This document concerns the YtkA-like domain-containing protein from Oceanospirillales; the sequence used may be a single domain of it.

Target sequence: MFSLPSAEAPGIASNCNLNDKSCTVHMGEVSLTLDIQPRPASSMAPLNYQVSIVGARASNVMISLQGSEMYMGINQTPLTAVESKPGVFSGQGELAVCTTGEMLWRLTVSAETTAGPLNTWFEFRAK

Starting binder, a minibinder of 83 residues: DLEILIERIYQFREYVIRAIRLLRRKIRRVIRNIRNGHDDDETEELIRQIIRQIRILLRLIRNFRRYVRIELRRIIRRILRNQ

Modelled complex:
């Protein structure tokens, strides 16, 4: 029944850059892959999310978006299952304008799965 | 707790002021483009970006105000409990 605290969350290690490629997190036999488009991420266009969850059936897949260095309120987006692709969820989000050139964002993915609740996070920079 | 909330309010207010300044500069750029006869696809895209960013900023302000209200109530309840 445990969710890891955000400081201990099994998020992406520093070596995966979402602006370059999709990123995968393994949590036991369950894996979660996040892709964001367009690349590089920008506040000048909507940000499209695609989450793929393998190893368990998932529901209530949510993305939460927060500035890593400044609290800006919570921007939560439920993701919708993609009919033609089992285990794949998509949605769209929005980044606030960056007043200092570039911001570090924290994106948290949460889901209910047949293997228990999932909660993992990623960081990425955007202009 | 109260000190953290005040710092977050200050930081968010500073961000909003800077964001409004950036939007004003973009609006002036659009006006200049139209005045100079450059009302083209690039100018139309700038207009869409400005409108989108205003909507996002208003949503952020709403969400932050709700956060402040919730947090302030929690802090006040804690203070009253300690009397």

Every structure, and every verdict on binding below, comes from computation; none of it has been measured in the laboratory.

## Design 1: Phe12→Trp and Phe64→Leu

The first design carries two mutations, Phe12→Trp in helix 1 and Phe64→Leu in helix 2, and the pair is predicted to be deleterious. In the starting design, Phe12 packs against target Met72 and Phe64 against target Tyr71. With both changed, the model no longer settles on a reliable placement, so the new contacts can't be read. Leucine has no aromatic ring to offer Tyr71, which may contribute, but the two mutations aren't separated. The starting design remains the working design.

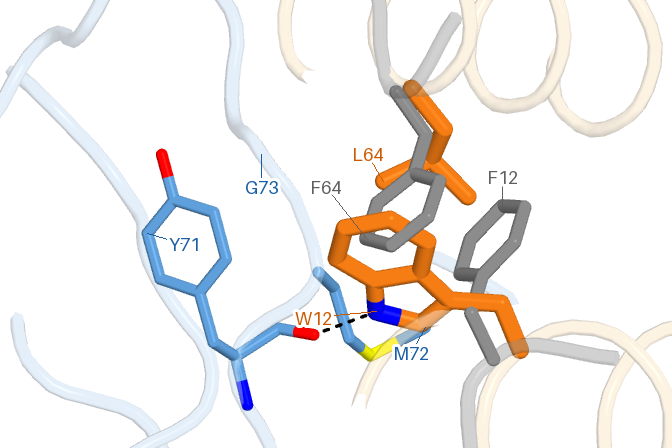
Close-up of Phe12→Trp and Phe64→Leu near target Tyr71, Met72 and Gly73, with old side chains in gray, new ones in orange and target residues in blue. The close-ups each come from a single predicted structure, whose polar contacts are dashed; the text follows the consensus of the predictions, so the two can differ.

## Design 2: Tyr15→His, Leu22→Val, Arg55→Asn and Phe64→Ile

This design combines Tyr15→His and Leu22→Val in helix 1 with Arg55→Asn and Phe64→Ile in helix 2. It underperforms the working design in silico, and the working design is kept. Before the change, Tyr15 packs on target Met70, Met72, Val97 and Thr99 and hydrogen-bonds to the backbone of Val97. Leu22 touches Thr99, Arg55 forms a salt bridge with Glu94, and Phe64 packs on Tyr71. The variant's pose is uncertain, so none of these can be traced. Asparagine carries no charge to pair with Glu94, one plausible cost among four changes.

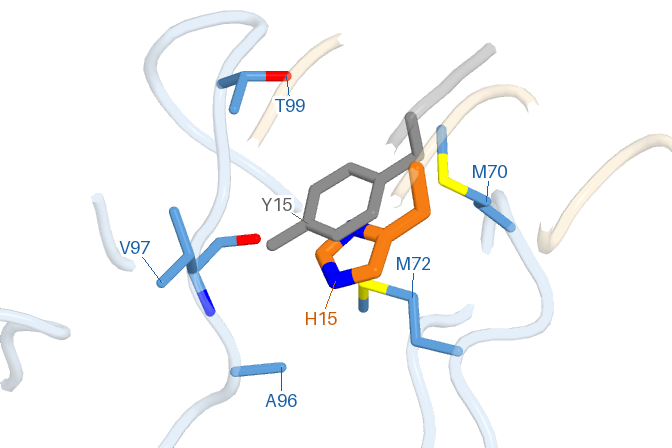
Close-up of Tyr15→His, with target Met70, Met72, Ala96, Val97 and Thr99 drawn.

## Design 3: Arg8→Gln, Arg18→Asp, His38→Asp and Ile56→Val

Here Arg8→Gln and Arg18→Asp fall in helix 1, His38→Asp in the loop between the helices, and Ile56→Val in helix 2. Together they are predicted to be neutral, and the working design is unchanged. Gln8 loses Arg8's steady contact with target Tyr71. Asp18 still packs on Thr99 but gives up the hydrogen bond Arg18 made to it, while Val56 keeps Ile56's contacts with Glu94 and Ala96. Arg52, not itself mutated, trades its contacts with Ala45 for packing on Glu94. Position 38 touches nothing on the target before or after, so its mutation probably matters little to the interface.

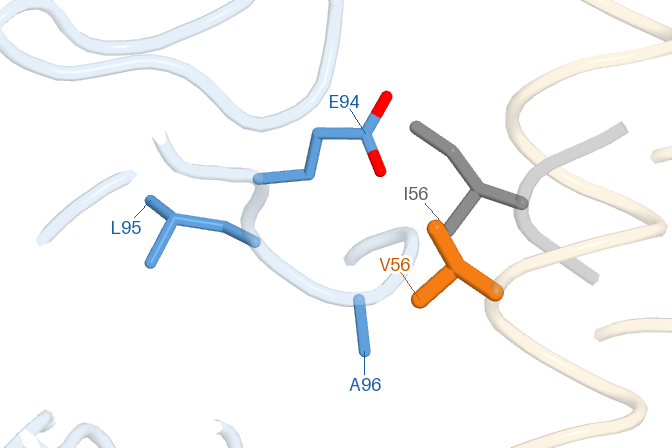
Close-up of Ile56→Val, with target Glu94, Leu95 and Ala96 drawn.

## Design 4: Arg8→Leu

A single mutation in helix 1, Arg8→Leu, is expected to give a weaker binder, so the working design stays. Arg8 packs on target Tyr71; with leucine the model offers no dependable pose, and the fate of that contact is unknown. Because nothing else changes, the predicted loss belongs to this mutation. Leucine is shorter and lacks arginine's charge, so it may be a poorer partner for the tyrosine, though the contacts can't confirm this.

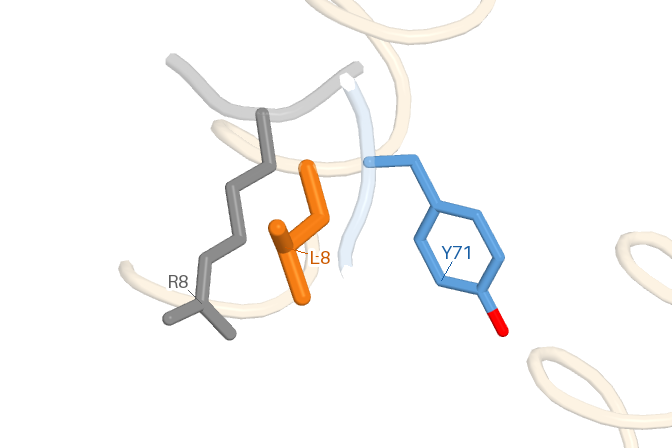
Close-up of Arg8→Leu, with target Tyr71 drawn.

## Design 5: Gln49→Pro and Arg55→Tyr

Both mutations, Gln49→Pro and Arg55→Tyr, lie in helix 2, and predicted affinity stays about level. Neither is carried forward. Pro49 packs on target Met44 as Gln49 did. Tyr55 finds no steady partner, so Arg55's salt bridge with Glu94 disappears. Elsewhere, Gln53 gains a hydrogen bond to the backbone of Leu95, while Leu22 loses Thr99, and Arg52 and Asn63 lose hydrogen bonds to the backbones of Ala45 and Ile74. The level result suggests that the Arg55 salt bridge isn't essential, at least in this pairing.

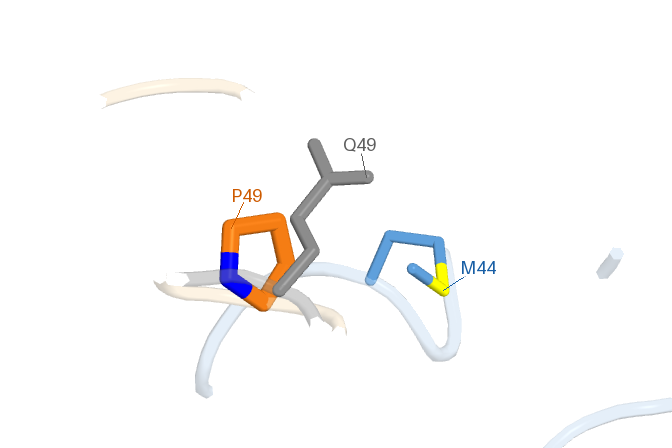
Close-up of Gln49→Pro, with target Met44 drawn.

## Design 6: Phe12→Pro, Tyr15→Phe, Ile56→Val and Arg59→Ile

With Phe12→Pro and Tyr15→Phe in helix 1, and Ile56→Val and Arg59→Ile in helix 2, predicted affinity falls heavily. The working design is retained. The old side chains pack on target Met72 (Phe12), on Met70, Met72, Val97 and Thr99 (Tyr15), and on Glu94 and Ala96 (Ile56), while Arg59 forms a salt bridge with Glu94. The variant has no trustworthy pose to compare. Isoleucine can't replace that salt bridge, and this may be part of the cost, but the four mutations can't be ranked against each other.

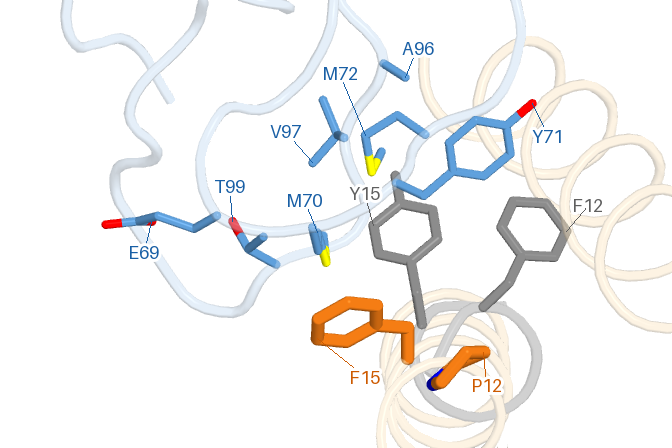
Close-up of Tyr15→Phe and Phe12→Pro, with target Glu69, Met70, Tyr71, Met72, Ala96, Val97 and Thr99 drawn.

## Design 7: Arg8→Phe and Ala19→Lys

Two helix 1 mutations, Arg8→Phe and Ala19→Lys, are together predicted to be strongly deleterious, leaving the working design in place. Arg8 packs on target Tyr71, while Ala19 sits lightly against Val97 and Thr99. The model can't place the variant with confidence. Lysine is much larger than alanine and charged, so it may not fit where so small a side chain sits close to the target. How much Phe8 adds to the loss is unresolved.

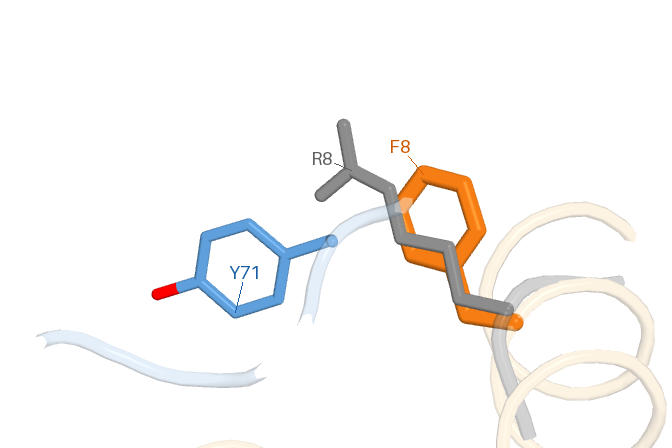
Close-up of Arg8→Phe, with the variant laid onto the earlier design's pose and target Tyr71 drawn.

## Design 8: Ala19→Arg, Arg52→Met, Gln53→Lys and Phe64→Lys

Ala19→Arg in helix 1 joins Arg52→Met, Gln53→Lys and Phe64→Lys in helix 2. The modelled interaction becomes much weaker, and none of the four is kept. Arg52 hydrogen-bonds to the backbones of target Ser43 and Ala45 and packs on Ala45 and Pro46; Gln53 hydrogen-bonds to the backbones of Ser43 and Val97 and packs on Val97. Phe64 packs on Tyr71. No reliable pose shows what replaces them. Methionine is a poor substitute for arginine's hydrogen bonding, a likely contributor within an unseparated group.

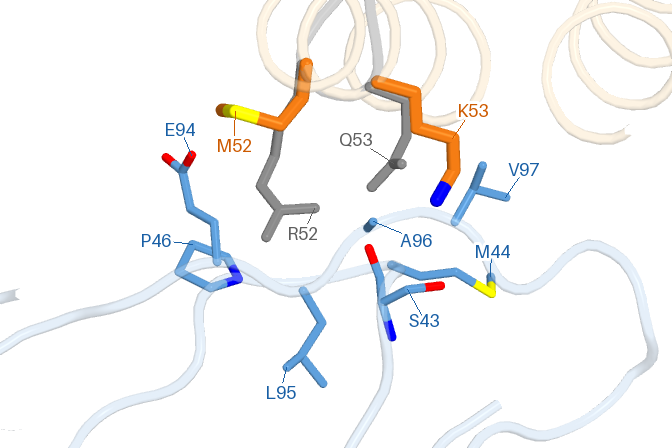
Close-up of Arg52→Met and Gln53→Lys, with the variant laid onto the earlier design's pose and target Ser43, Met44, Pro46, Glu94, Leu95, Ala96 and Val97 drawn.

## Design 9: Tyr15→Ala

Tyr15→Ala, alone in helix 1, is predicted to be deleterious, and the working design carries on unchanged. Tyr15 reaches target Met70, Met72, Val97 and Thr99 and hydrogen-bonds to the backbone of Val97. The pose with alanine is unreliable, so the remaining contacts are unknown. Still, alanine has neither the aromatic ring nor the hydroxyl, and losing both probably explains the drop. This design isolates the position: tyrosine is preferred to alanine here.

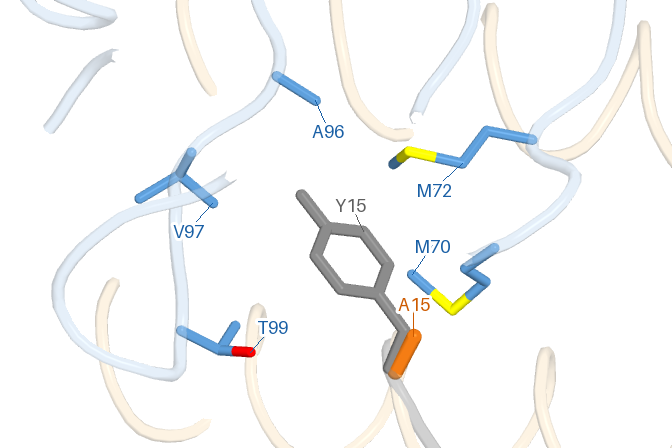
Close-up of Tyr15→Ala, with the variant laid onto the earlier design's pose and target Met70, Met72, Ala96, Val97 and Thr99 drawn.

## Design 10: Arg52→Trp and Gln53→His

Neighbouring mutations in helix 2, Arg52→Trp and Gln53→His, are predicted to be beneficial, and both enter the working design. Trp52 keeps a hydrogen bond to the backbone of target Ser43, gives up the one to Ala45, and packs on Met44, Ala45, Pro46 and Glu94. His53 still packs on Val97 but loses Gln53's backbone hydrogen bonds. Arg48 gains a hydrogen bond to the backbone of Met44, Ile56 packs on Val97 and Arg66 on Ile74, while Phe12 and Leu22 lose steady packing on Met72 and Thr99. Tryptophan's large aromatic surface may drive the gain, though His53 could share in it.

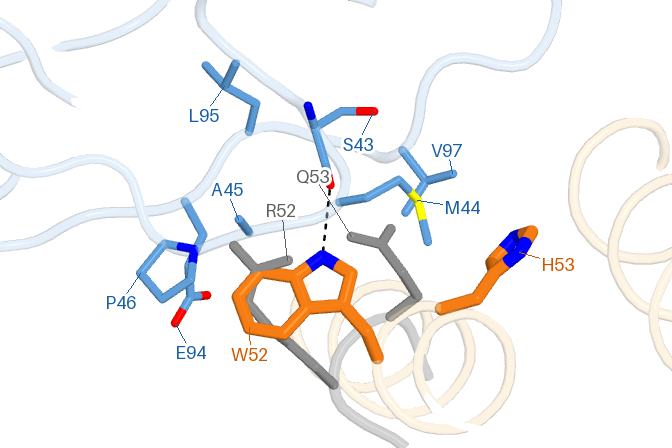
Close-up of Arg52→Trp and Gln53→His, with target Ser43, Met44, Ala45, Pro46, Glu94, Leu95 and Val97 drawn.

## Design 11: Phe12→His

On the updated working design, the helix 1 mutation Phe12→His outperforms its parent in silico and is carried forward. Phe12 now has only a light touch on target Met72, whereas His12 hydrogen-bonds to that residue's backbone. Gln11 also gains packing on Tyr71, Tyr15 on Ala96, and His53 a hydrogen bond to the backbone of Ser43. In exchange, Arg18 loses its hydrogen bond to Thr99, Ile56 its packing on Val97, and Leu60 its packing on Ala96. Histidine's polarity probably suits this spot, since phenylalanine's side chain can't form a comparable hydrogen bond.

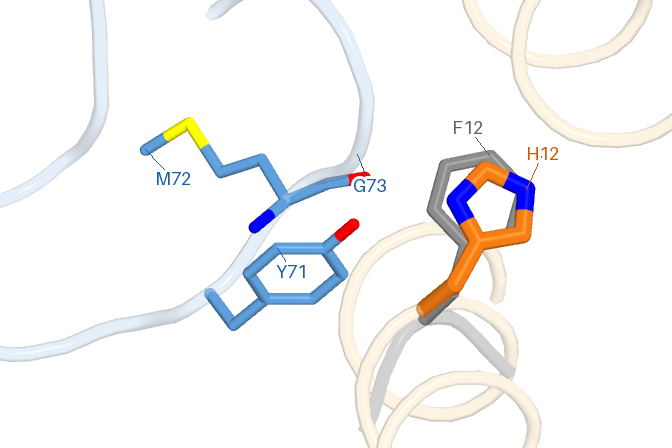
Close-up of Phe12→His, with the old binder laid onto the new pose and target Tyr71, Met72 and Gly73 drawn.

## Design 12: Arg8→Ala, Arg18→Tyr, Arg59→His and Tyr67→Ile

Arg8→Ala and Arg18→Tyr in helix 1 are combined with Arg59→His and Tyr67→Ile in helix 2. The result is expected to be a far weaker binder, so the working design holds. It has Arg8 on target Tyr71, Arg18 on Thr99, Tyr67 on Ile74, and a salt bridge from Arg59 to Glu94. The variant's placement is too uncertain to show replacements. Alanine is far smaller than arginine and probably covers Tyr71 poorly, but the blame can't be divided among the four.

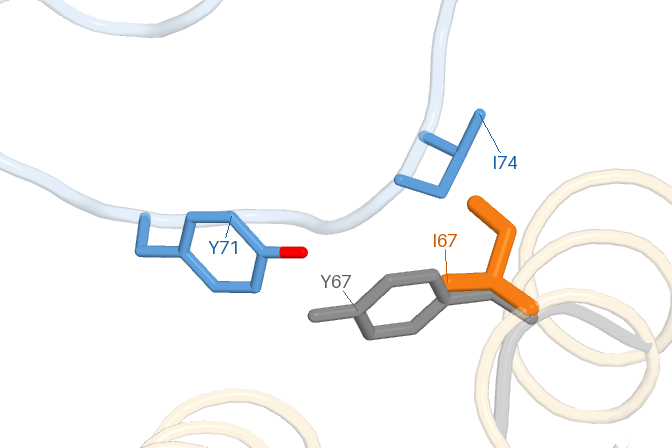
Close-up of Tyr67→Ile, with the variant laid onto the earlier design's pose and target Tyr71 and Ile74 drawn.

## Design 13: Arg8→Glu

Arg8→Glu, by itself in helix 1, is predicted to be strongly deleterious, and the working design keeps its arginine. Glu8 makes no steady contact with target Tyr71, which Arg8 packs against. His12 and Tyr15 turn to Tyr71 instead, but His12 loses its hydrogen bond to the backbone of Met72, and Tyr15 loses Met70 and Ala96. Swapping a positive charge for a negative one seems to disturb its neighbours as well as its own contact, and the lost His12 hydrogen bond may be part of the price.

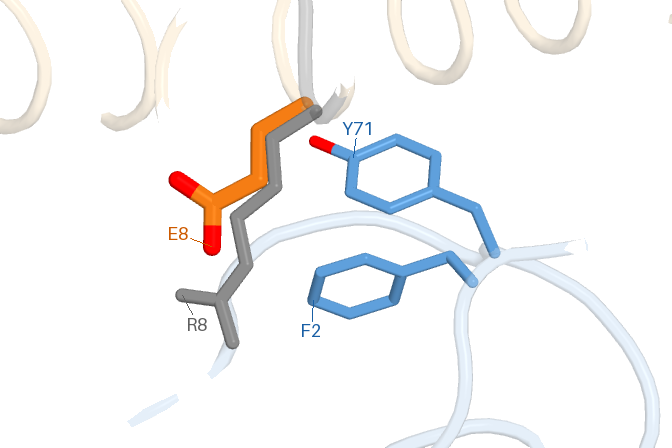
Close-up of Arg8→Glu, with target Phe2 and Tyr71 drawn.

## Design 14: Arg8→Glu and Ile56→Val

Arg8→Glu returns, now with Ile56→Val in helix 2, and the pair is predicted to be deleterious, though less severely than Glu8 alone. The working design stands. Glu8 grazes target Tyr71, and Val56 packs on Glu94 but no longer on Ala96. Arg59 adds packing on Glu94. His12 again loses the hydrogen bond to Met72's backbone, and Tyr15 its packing on Met70 and Ala96. Valine's smaller side chain may explain the lost Ala96 contact; it doesn't explain why the overall penalty is milder.

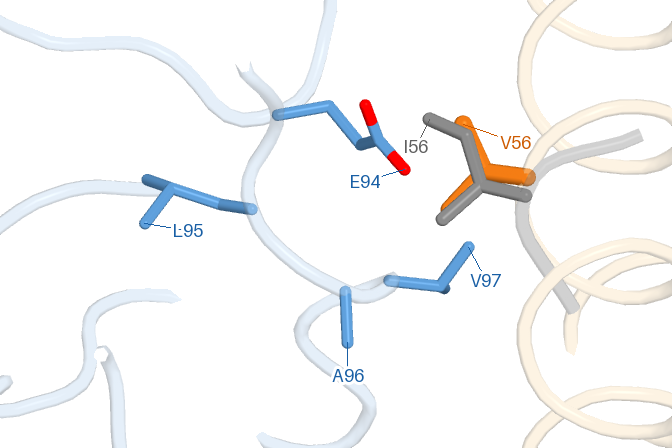
Close-up of Ile56→Val, with target Glu94, Leu95, Ala96 and Val97 drawn.

## Design 15: Leu22→Ala, Arg59→Lys, Leu60→Val and Tyr67→Met

Leu22→Ala in helix 1 comes with Arg59→Lys, Leu60→Val and Tyr67→Met in helix 2, and predicted affinity falls sharply. The working design is kept. Ala22 loses Leu22's light touch on target Val97, Cys98 and Thr99, plausibly because it is smaller. Lys59 preserves the salt bridge with Glu94. Val60 moves from Met72 and Gly73 to Ala96, and Met67 from Ile74 to Tyr71. Ile56 gains Val97, but Gln11 loses Tyr71, Tyr15 loses Ala96, and His12 loses its hydrogen bond to Met72's backbone. A retained salt bridge evidently doesn't rescue this combination.

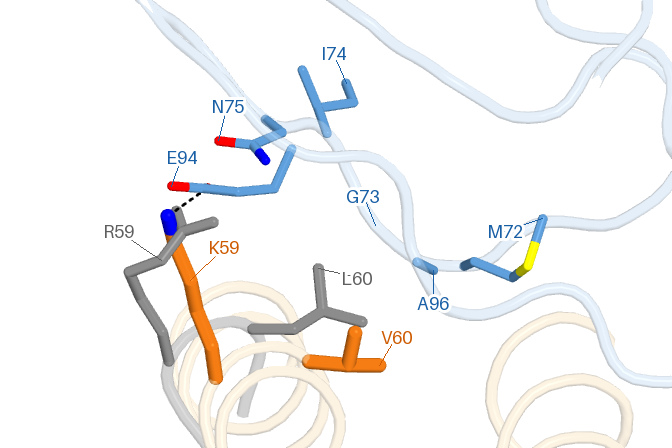
Close-up of Leu60→Val and Arg59→Lys, with target Met72, Gly73, Ile74, Asn75, Glu94 and Ala96 drawn.

## Design 16: Arg8→Glu and Arg18→Asp

Two charge reversals in helix 1, Arg8→Glu and Arg18→Asp, make the modelled interaction much weaker, and neither is adopted. Yet Glu8 packs on target Tyr71 and Asp18 on Thr99, just as the arginines do. Tyr15 gains packing on Val97 but loses Met70 and Ala96, and His12 once more loses its hydrogen bond to the backbone of Met72. That recurring loss may matter more than the direct contacts at 8 and 18, which can't account for the fall.

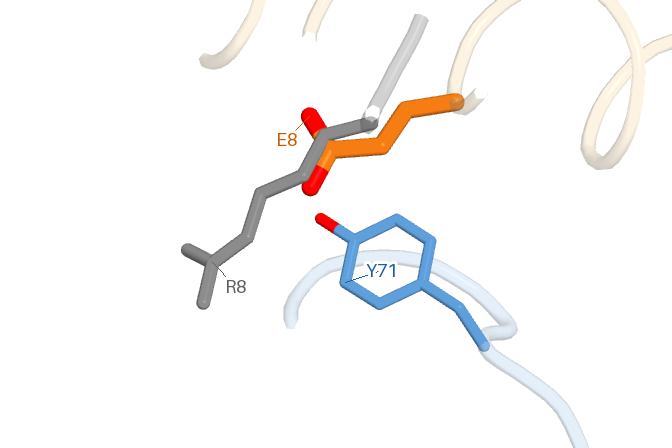
Close-up of Arg8→Glu, with target Tyr71 drawn.

## Design 17: Ala19→Gly

The lone helix 1 mutation Ala19→Gly is predicted to be deleterious, so alanine stays in the working design. Ala19 lightly touches target Val97 and Thr99; Gly19 keeps only a faint contact with Thr99. Ile56 gains Val97, while His53 loses its packing on Ser43 and Met44 and its hydrogen bond to Ser43's backbone. Glycine has no side chain to pack and makes helices more flexible, either of which could contribute.

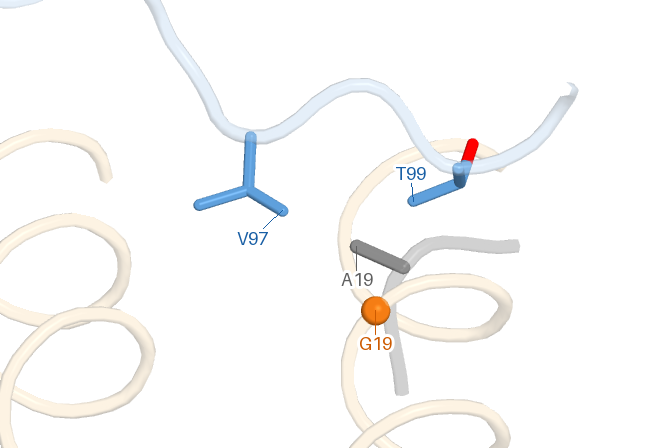
Close-up of Ala19→Gly, with target Val97 and Thr99 drawn.

## Design 18: Arg8→Glu, Leu22→Val, Ile56→Val and Phe64→His

This design joins Arg8→Glu and Leu22→Val in helix 1 with Ile56→Val and Phe64→His in helix 2. It is expected to be a stronger binder than the working design, and all four mutations are adopted. Glu8 packs on target Tyr71, Val22 packs firmly on Val97 and Thr99, and Val56 keeps Glu94 but not Ala96. His64 packs on Tyr71 and Gly73 and adds a hydrogen bond to Tyr71. His12 gains packing on Tyr71 and keeps its hydrogen bond to Met72's backbone; Ala19 packs on Val97, and His53 loses Ser43 packing. His64, both aromatic and polar, may help offset Glu8's earlier penalty, but the gain belongs to the group.

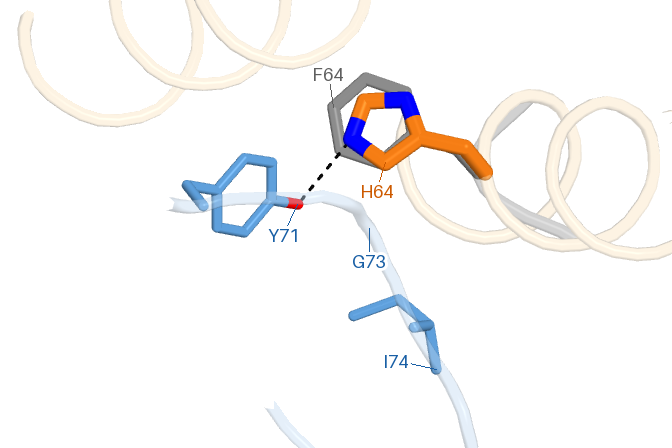
Close-up of Phe64→His, with target Tyr71, Gly73 and Ile74 drawn.

## The best design and what this target wants

The last design is the best overall, and it is predicted to be a far stronger binder than the start. It carries Glu8, His12, Val22, Trp52, His53, Val56 and His64.

Final binder: DLEILIEEIYQHREYVIRAIRVLRRKIRRVIRNIRNGHDDDETEELIRQIIWHIRVLLRLIRNHRRYVRIELRRIIRRILRNQ

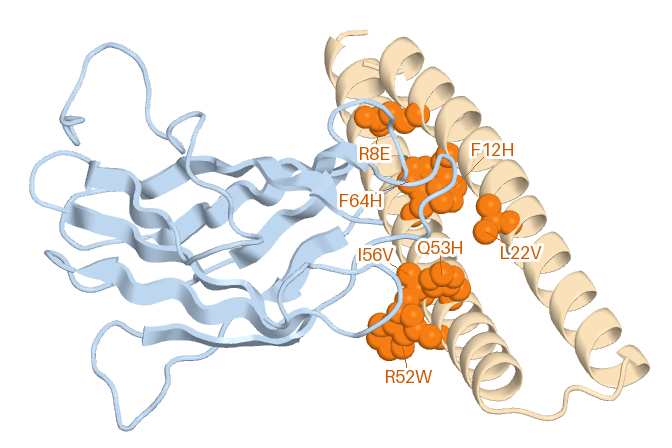
The whole final complex, with the target in pale blue, the binder in pale orange and the side chains that differ from the start as orange spheres.

The predictions favor two helices that together cover target residues 43–46, 70–74 and 94–99. In helix 1, keep Tyr15: alanine alone is predicted to be costly, and the groups containing histidine or phenylalanine there also lose. Use histidine at 12, where a polar side chain can hydrogen-bond to the backbone of target Met72. Keep small Ala19, since glycine alone is disfavored and both groups with a long, charged residue there do badly.

In helix 2, the predictions favor Trp52 beside His53, covering Met44 to Pro46 and reaching Glu94 and Val97, though the pair was never split. Arg59 is best left alone: it holds a salt bridge with Glu94, and every group that changes it fares far worse, even one whose lysine keeps the bridge. His64 looks promising against Tyr71, while groups with leucine, isoleucine or lysine there lose.

Position 8 depends on context. With arginine as the parent residue, leucine alone and glutamate alone both lose, yet glutamate belongs to the best design. Restoring Arg8 in that design is untested. Valine at 22 or 56 appears in both better and worse groups, so neither deserves separate credit.

Above all, the predictions advise against judging a mutation only by its own contact. Check that His12 still reaches the backbone of Met72 and that Tyr15 stays well packed.